# Substitutions in a minibinder designed against ribosomal protein uS5

The target was small ribosomal subunit protein uS5 from Dehalococcoides mccartyi.

Target sequence: MLAKVERIDPSELELNDKLIFINRVTKVVKGGKRMGFAALVVTGDGKNHVGIGVGKAKEVPSAISKASANAKRNLSRILLNGTTVPHEIVFKYGAAQVLLKPAAPGTGIIAGGSVRAVLESTGIKDVLTKSMGCSNKANVAKATLGGLTAMRDPKATVTKRRSSLKEEATGG

Starting binder sequence: GSDYEEIPYTPEEFREVLRPVIRYFRREFRKKGKSKEELKEFLREHVQIMKEEYGDQYSGVQDLIEAQ

Predicted starting complex, target first:
Amino acid sequence: MLAKVERIDPSELELNDKLIFINRVTKVVKGGKRMGFAALVVTGDGKNHVGIGVGKAKEVPSAISKASANAKRNLSRILLNGTTVPHEIVFKYGAAQVLLKPAAPGTGIIAGGSVRAVLESTGIKDVLTKSMGCSNKANVAKATLGGLTAMRDPKATVTKRRSSLKEEATGG
Amino acid sequence: GSDYEEIPYTPEEFREVLRPVIRYFRREFRKKGKSKEELKEFLREHVQIMKEEYGDQYSGVQDLIEAQ
Repeated sequence: MLAKVERIDPSELELNDKLIFINRVTKVVKGGKRMGFAALVVTGDGKNHVGIGVGKAKEVPSAISKASANAKRNLSRILLNGTTVPHEIVFKYGAAQVLLKPAAPGTGIIAGGSVRAVLESTGIKDVLTKSMGCSNKANVAKATLGGLTAMRDPKATVTKRRSSLKEEATGG
Repeated sequence: GSDYEEIPYTPEEFREVLRPVIRYFRREFRKKGKSKEELKEFLREHVQIMKEEYGDQYSGVQDLIEAQ
């Protein structure tokens, strides 16, 4: 038996949502087009737990609620180094590619759009970022979260190497 | 392929979409026992995200936030 990832129970955390976008969308179906909304929500405890969810519905509040519920079901635990990230990483999700770099205290979060929204839901206060590749907002947000979850403590990586080779190496 | 096609908002349409967005977060803040001032601060900070995503479509929504 190999457990990949334990689920994080959202009920034990003080989670706060941010709405990255709420777009009006149509879906082509038999018989015409159906109007609706697509919402992208990031949720986090302002510390080390963060999740992203997409929700679609005919009405705005329903789309946001679905996105929030999905984000809470898909929480990730991230590793911080004080107020910044432990190391530099480039992470790809779909055609989106995000660079995350540690930054000194006082730098602030140097990010825009979806990248900033994800980072602001964590305990990170200082980080340099660059969004490369496609500008799809959901994929950019997922690439950001993916980069955060792939980070490892260099000292912990050496220790884990002795007991379980490969799975935790390098992330991504 | 995506099954969905996004339809851009006019500024007036975005304003009308923002109303139910604000109502949603007001309800969530009430459930958590957070104050109206905490909600306003959250919405002010959230405006920067929306401004970057929607640009010119964002225009003219500050009054909705401050009315909370």

All structures and outcomes described here were predicted by a model, and none was measured experimentally.

## 1. Mutant S2E

S2E scored level with the template (the best design so far, here the starting binder) and was not kept. Neither Ser2 nor Glu2, in the binder's N-terminal loop, made a lasting contact with the target, so the new charge apparently had no partner.

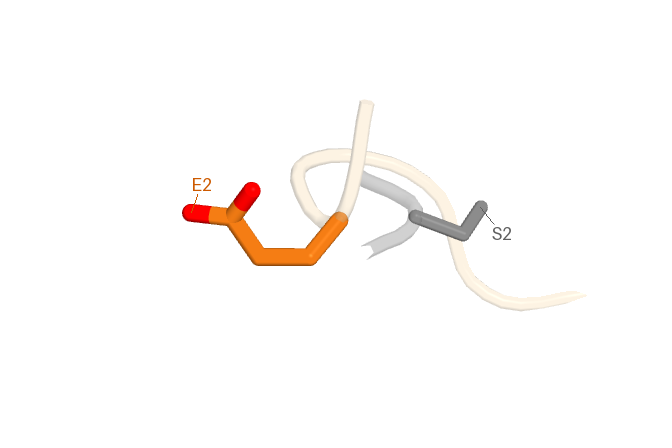
The S2E site, with the old side chain in gray and the new in orange; target residues, blue in these close-ups, are too distant to appear. The close-ups each come from a single predicted structure, whose polar contacts are dashed; the description keeps to bonds found in a majority of the models.

## 2. Mutant Y4V

Y4V was expected neither to help nor to hurt, and the template stood. Tyr4, in the binder's strand, lay against target Val25, Lys27 and Lys56, whereas the shorter valine reached only Val25. The ring's contacts with the lysines thus appeared dispensable.

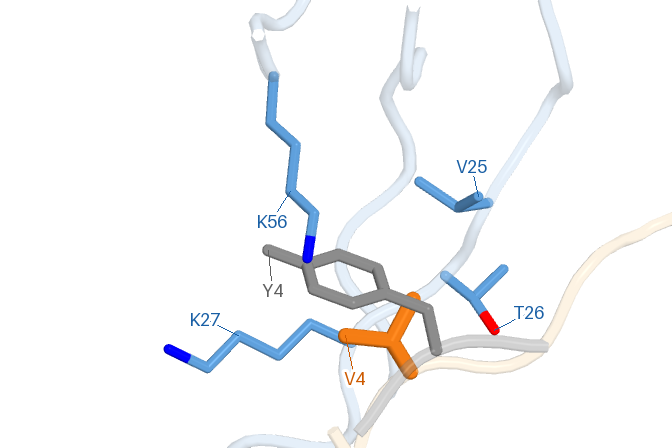
Y4V with target Val25, Thr26, Lys27 and Lys56.

## 3. Mutant F25Y

F25Y was predicted to stabilize the complex and became the template. In the binder's first helix, Phe25 had touched target Leu19, while Tyr25 spanned both Leu19 and Ile64, linking a target strand to a target helix. No hydrogen bond from the added hydroxyl to the target was seen, so fuller coverage of this hydrophobic patch was the likelier benefit.

Neighboring contacts also shifted. Binder His46 traded target Lys18 for Phe21, and binder Ile49 and Glu53 met target Gly113, while binder Pro20 and Val21 lost target Pro61 and Leu19, respectively.

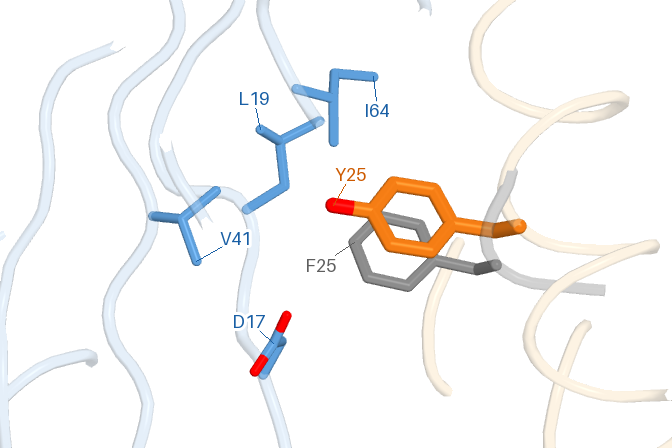
F25Y with target Asp17, Leu19, Val41 and Ile64.

## 4. Mutant P20L

P20L scored below the template and was discarded. Proline and leucine at this first-helix position both rested against target Val60, so the larger side chain found no new partner. Elsewhere, binder Glu6 lost target Asn23 and binder Phe42 lost target Lys18, while binder Val17 and Val21 gained hydrophobic contacts. These mixed changes did not clearly explain the decline.

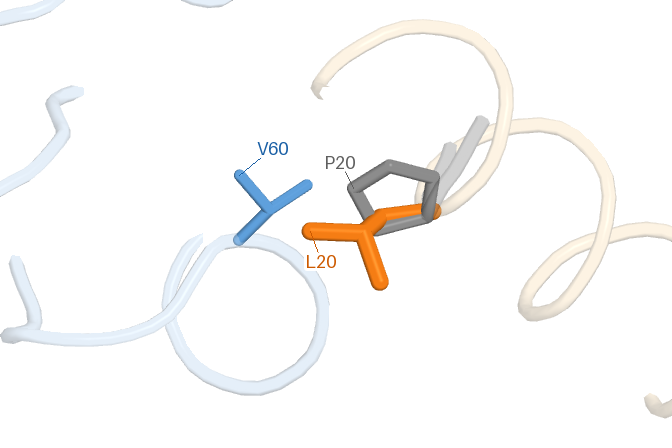
P20L with target Val60.

## 5. Mutant E53R

Reversing a charge in the binder's second helix, E53R was expected to reduce affinity and was rejected. Glu53 had formed a salt bridge with target Lys137 and hydrogen bonds to the backbone of Gly113 and Ser114 and to the Ser114 side chain. Arg53 lost these bonds and placed its positive charge beside Lys137, and adjacent binder Tyr54 let go of target Asn23 and Lys137. Replacing attraction with repulsion was a plausible cause.

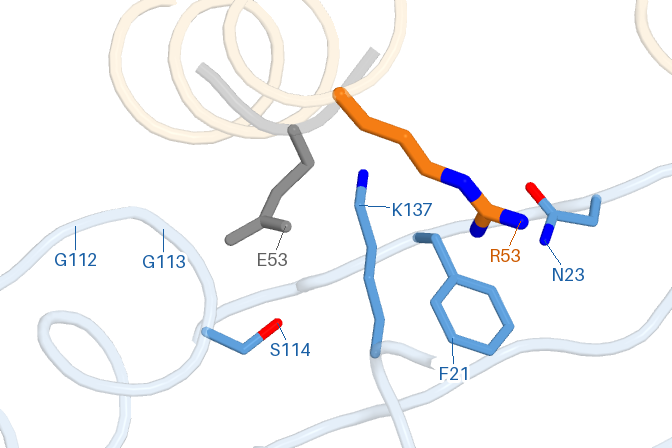
E53R with target Phe21, Asn23, Gly112, Gly113, Ser114 and Lys137.

## 6. Mutant E53D

E53D was expected to enhance affinity and joined F25Y in the template. Asp53 preserved the salt bridge to target Lys137, the hydrogen bond to the Ser114 backbone and the contact with Gly113, although it made fewer hydrogen bonds than glutamate had. The contacts alone therefore did not explain the gain. A shorter, less flexible side chain may have held the carboxylate in place at a lower cost.

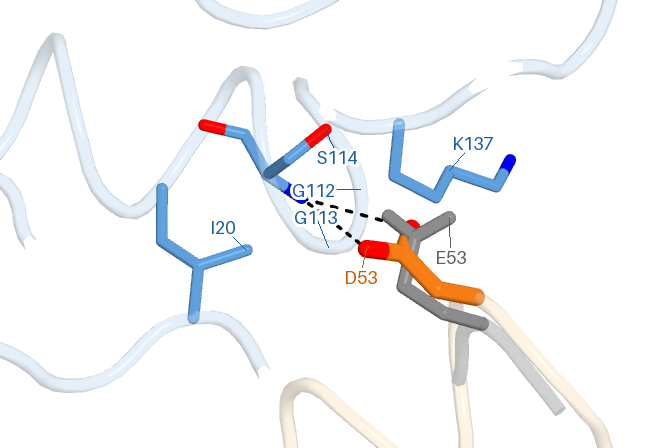
E53D with target Ile20, Gly112, Gly113, Ser114 and Lys137.

## 7. Mutant E28K

The predicted stability of the complex was essentially unchanged by E28K, which was not adopted. Glu28, in the binder's first helix, had no persistent target partner. Lys28 formed a salt bridge with target Asp17 but also approached target Lys72, and the attraction and repulsion may have canceled.

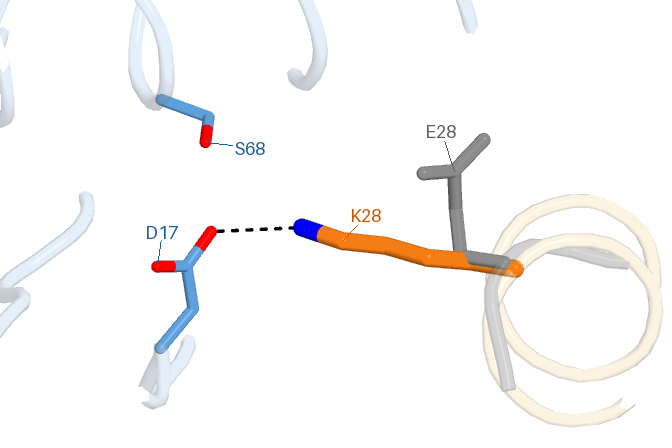
E28K with target Asp17 and Ser68.

## 8. Mutant Y54N

Y54N scored about the same as the template, which retained its tyrosine. Tyr54, in the binder's second helix, hydrogen-bonded to target Asn23 and leaned against Lys137, whereas Asn54 engaged neither. Those interactions seemed to contribute little.

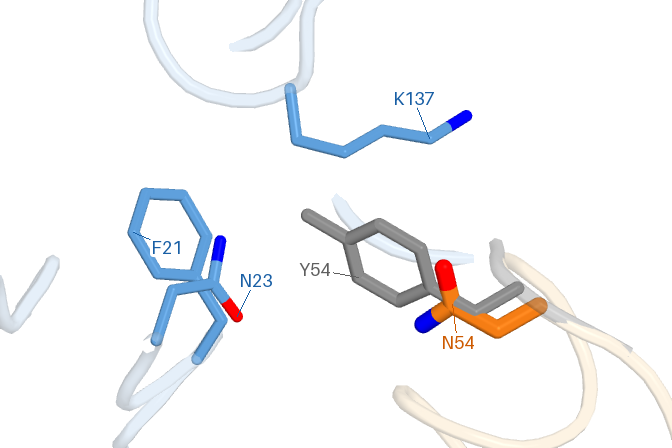
Y54N with target Phe21, Asn23 and Lys137.

## 9. Mutant H46L

H46L was predicted to destabilize the complex severely and was dropped. From the binder's second helix, His46 hydrogen-bonded to the backbone of target Leu19 and contacted both Leu19 and Phe21. Leucine, which has no polar side-chain atoms, retained only the nonpolar contact with Leu19. The salt bridge from binder Asp53 to target Lys137 also disappeared, suggesting that the histidine helped to position the helix as well as satisfying a backbone group on the target strand.

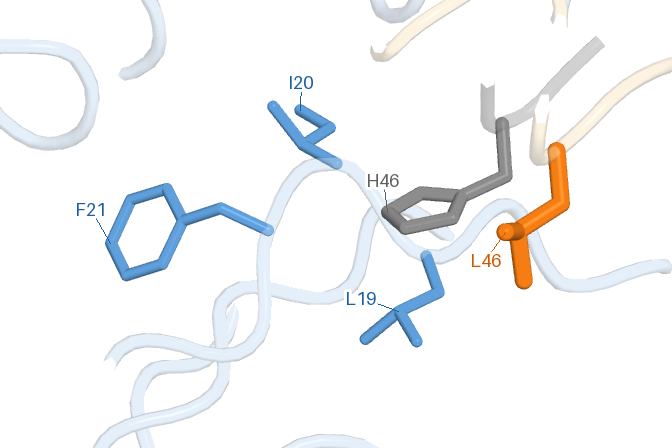
H46L with target Leu19, Ile20 and Phe21.

## 10. Mutant E66D

No appreciable change in affinity was expected from E66D, and it was not carried forward. The substitution shortened an acidic side chain in the binder's third helix, where neither residue had a consistent contact with the target.

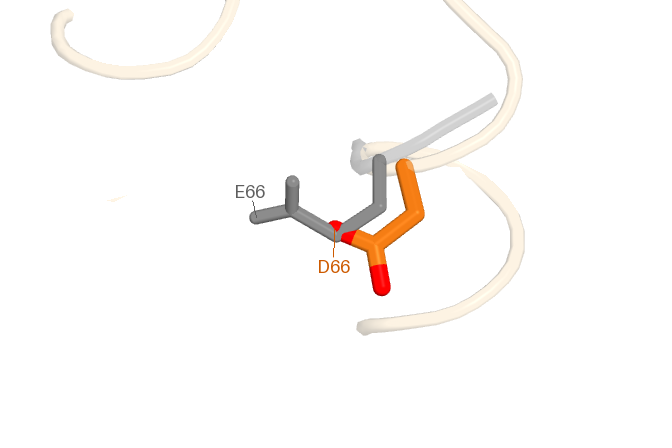
The E66D site, with no target residue near enough to be shown.

## 11. Mutant S2E

On the F25Y/E53D template, S2E again scored on a par with its parent and was set aside. As before, neither serine nor glutamate in the N-terminal loop engaged the target in a sustained way.

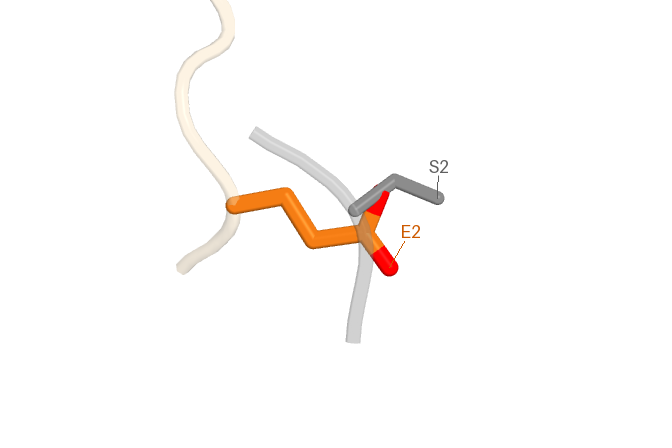
The S2E site, with the old binder superimposed on the new pose and no target residue near enough to be shown.

## 12. Mutant S2R

S2R was expected to make little difference, so the template kept Ser2. Arginine, like serine and glutamate, found no stable partner on the target, indicating that this loop position was indifferent to the sign of the charge.

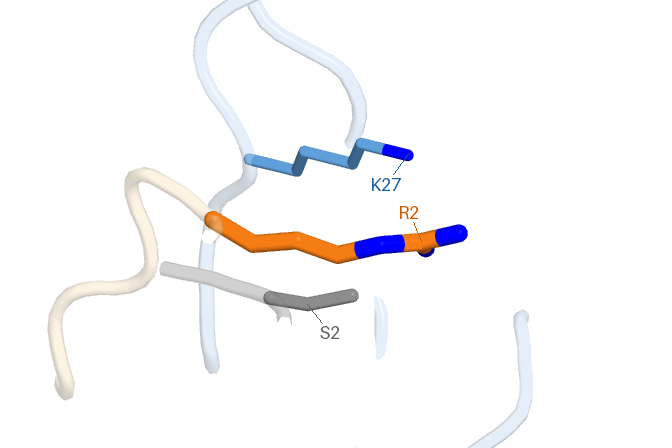
S2R with target Lys27.

## 13. Mutant Y25W

Y25W scored far below the template and was rejected. Whereas Tyr25 bridged target Leu19 and Ile64, Trp25 left both and lay against the charged Asp17. In the binder's second helix, Ile49 lost target Ile20 and Met50 lost target Phe21. The indole was probably too bulky for the site, and new target contacts made by binder Pro20 and Val21 did not compensate.

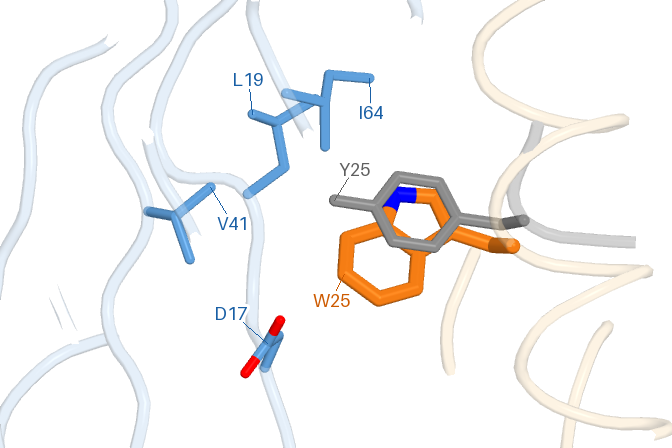
Y25W with target Asp17, Leu19, Val41 and Ile64.

## 14. Mutant P20L

This time, on the F25Y/E53D template, P20L was expected to leave affinity about the same, and it was not kept. Leucine again contacted target Val60 just as proline did, while neighboring binder Val21 shifted from target Ile64 to Leu19. The earlier penalty did not recur, but leucine offered no advantage in either background.

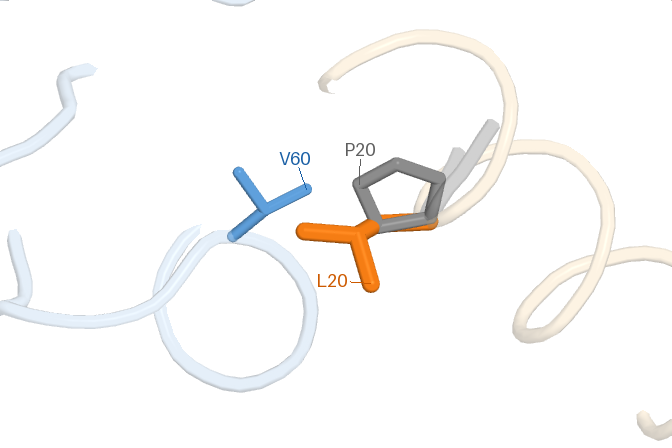
P20L with target Val60.

## 15. Mutant Y25M

Y25M was expected to hurt greatly, and Tyr25 remained in the template. Methionine lost target Leu19 and only grazed Ile64. Hydrophobicity alone was apparently insufficient at this first-helix site. Taken with the phenylalanine and tryptophan results, this suggested a need for a flat, single ring, with tyrosine fitting best.

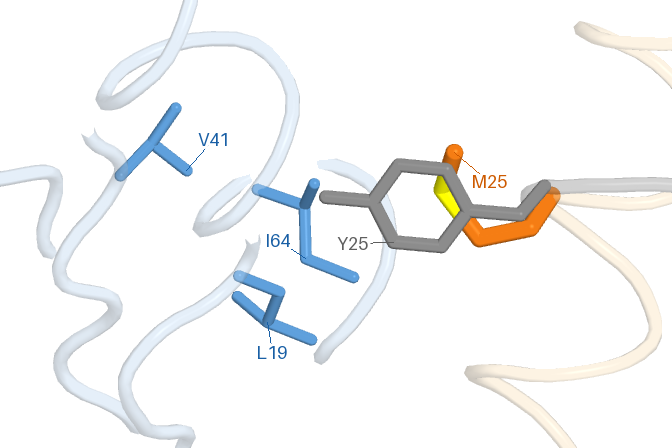
Y25M with target Leu19, Val41 and Ile64.

## 16. Mutant Y4V

Repeated on the F25Y/E53D template, Y4V once more scored about even and was not adopted. Val4 retained target Val25 and, this time, Lys27, giving up only Lys56. A small β-branched residue, well suited to a strand, seemed to serve as well as the aromatic ring.

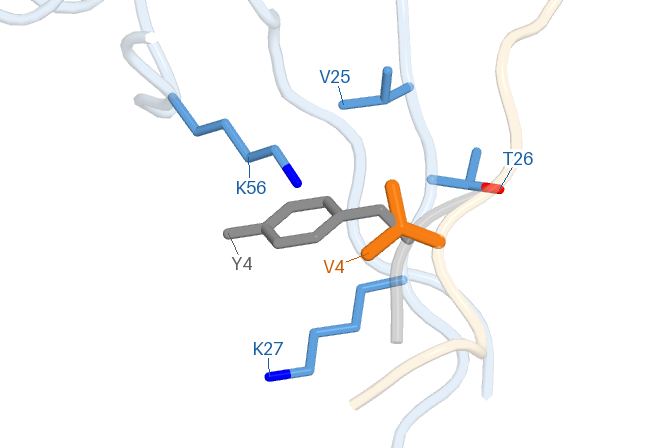
Y4V with target Val25, Thr26, Lys27 and Lys56.

## 17. Mutant L43M

L43M was predicted neither to stabilize nor to destabilize the complex, leaving the template as it was. Although position 43 belongs to the binder's second helix, which meets the target, neither leucine nor methionine maintained a target contact there.

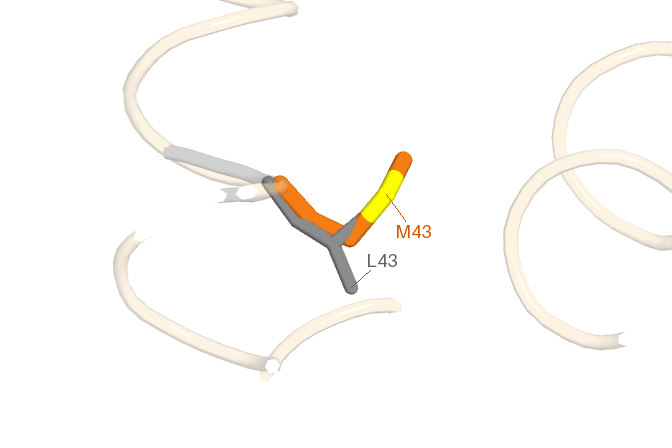
The L43M site, with no target residue near enough to be shown.

## 18. Mutant F42W

A large reduction in affinity was expected from F42W, and the mutant was discarded. Phe42, in the binder's second helix, lay against target Lys18. Trp42 exchanged that contact for a hydrogen bond to the backbone of target Asp17. Farther along the helix, binder Ile49 lost target Ile20 and binder Asp53 lost its salt bridge to target Lys137. The larger ring may have displaced the helix, at a cost that outweighed the new bond.

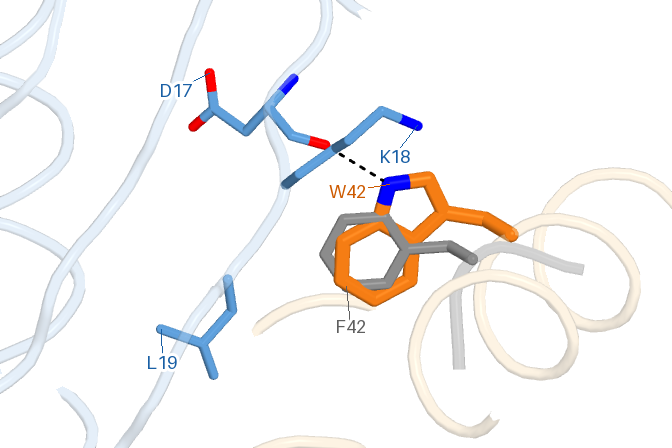
F42W with target Asp17, Lys18 and Leu19.

## 19. Mutant V21E

V21E scored far below the template and was not retained. Val21, in the binder's first helix, sat against target Ile64. With glutamate there, the model could not place the binder reliably, so no new contacts could be assigned. Forcing a carboxylate against a hydrophobic surface was the probable cause.

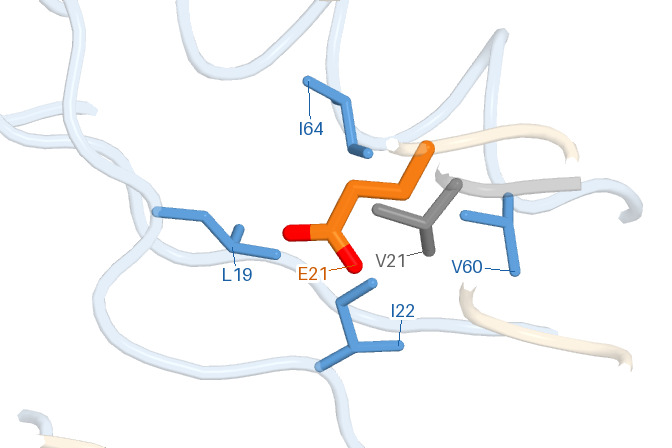
V21E with target Leu19, Ile22, Val60 and Ile64.

## The best design

The best design overall was F25Y/E53D. It scored far above the starting binder, and its interface was predicted with confidence.

Final binder sequence: GSDYEEIPYTPEEFREVLRPVIRYYRREFRKKGKSKEELKEFLREHVQIMKEDYGDQYSGVQDLIEAQ

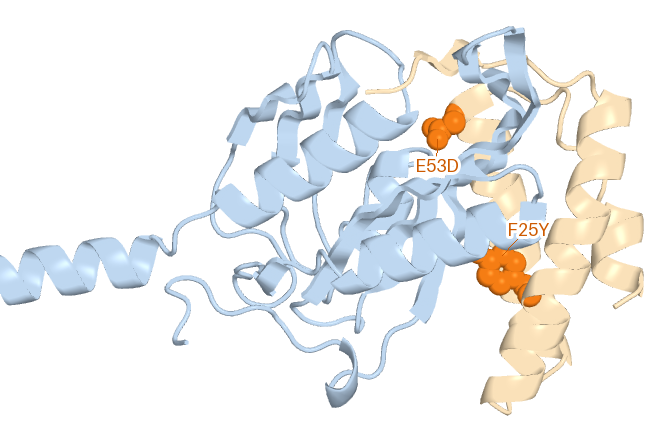
The final complex, with the target in pale blue, the binder in pale orange and the side chains that differ from the start as orange spheres.

## What the target wants from a binder

The predictions favored close-fitting, uncharged side chains over the hydrophobic patch formed by target Leu19 and Ile64. Tyrosine was best at binder position 25, ahead of phenylalanine, and the nonpolar Val21 was strongly preferred to glutamate. In the binder's second helix, they favored Phe42 against target Lys18, His46 hydrogen-bonded to the target Leu19 backbone, and an acid at position 53, preferably aspartate, facing target Lys137 and the Ser114 backbone.

Other parts of the modelled interface were never varied, so their importance remained untested. Binder Asp3, Glu5 and Ile7 paired backbone to backbone with target Val28, Thr26 and Arg24, respectively, and binder Tyr9 and Glu13 also engaged Arg24. Binder Tyr24 covered target Pro61, Ile64 and Ser65, while binder Ile49 and Met50 met target Ile20 and Phe21. Binder Glu45 and Glu52 formed salt bridges with target Lys18 and Arg116.

The predictions argued against tryptophan at binder position 25 or 42, methionine at 25, leucine at 46, an acid at 21 and a positive charge at 53. Leucine at 20 was neutral at best, and positions 2, 4, 28, 43, 54 and 66 tolerated the substitutions tried without benefit. A new salt bridge or hydrogen bond did not by itself raise predicted affinity; what the predictions favored was side chains whose size and charge matched the target surface while leaving the neighboring anchors in place.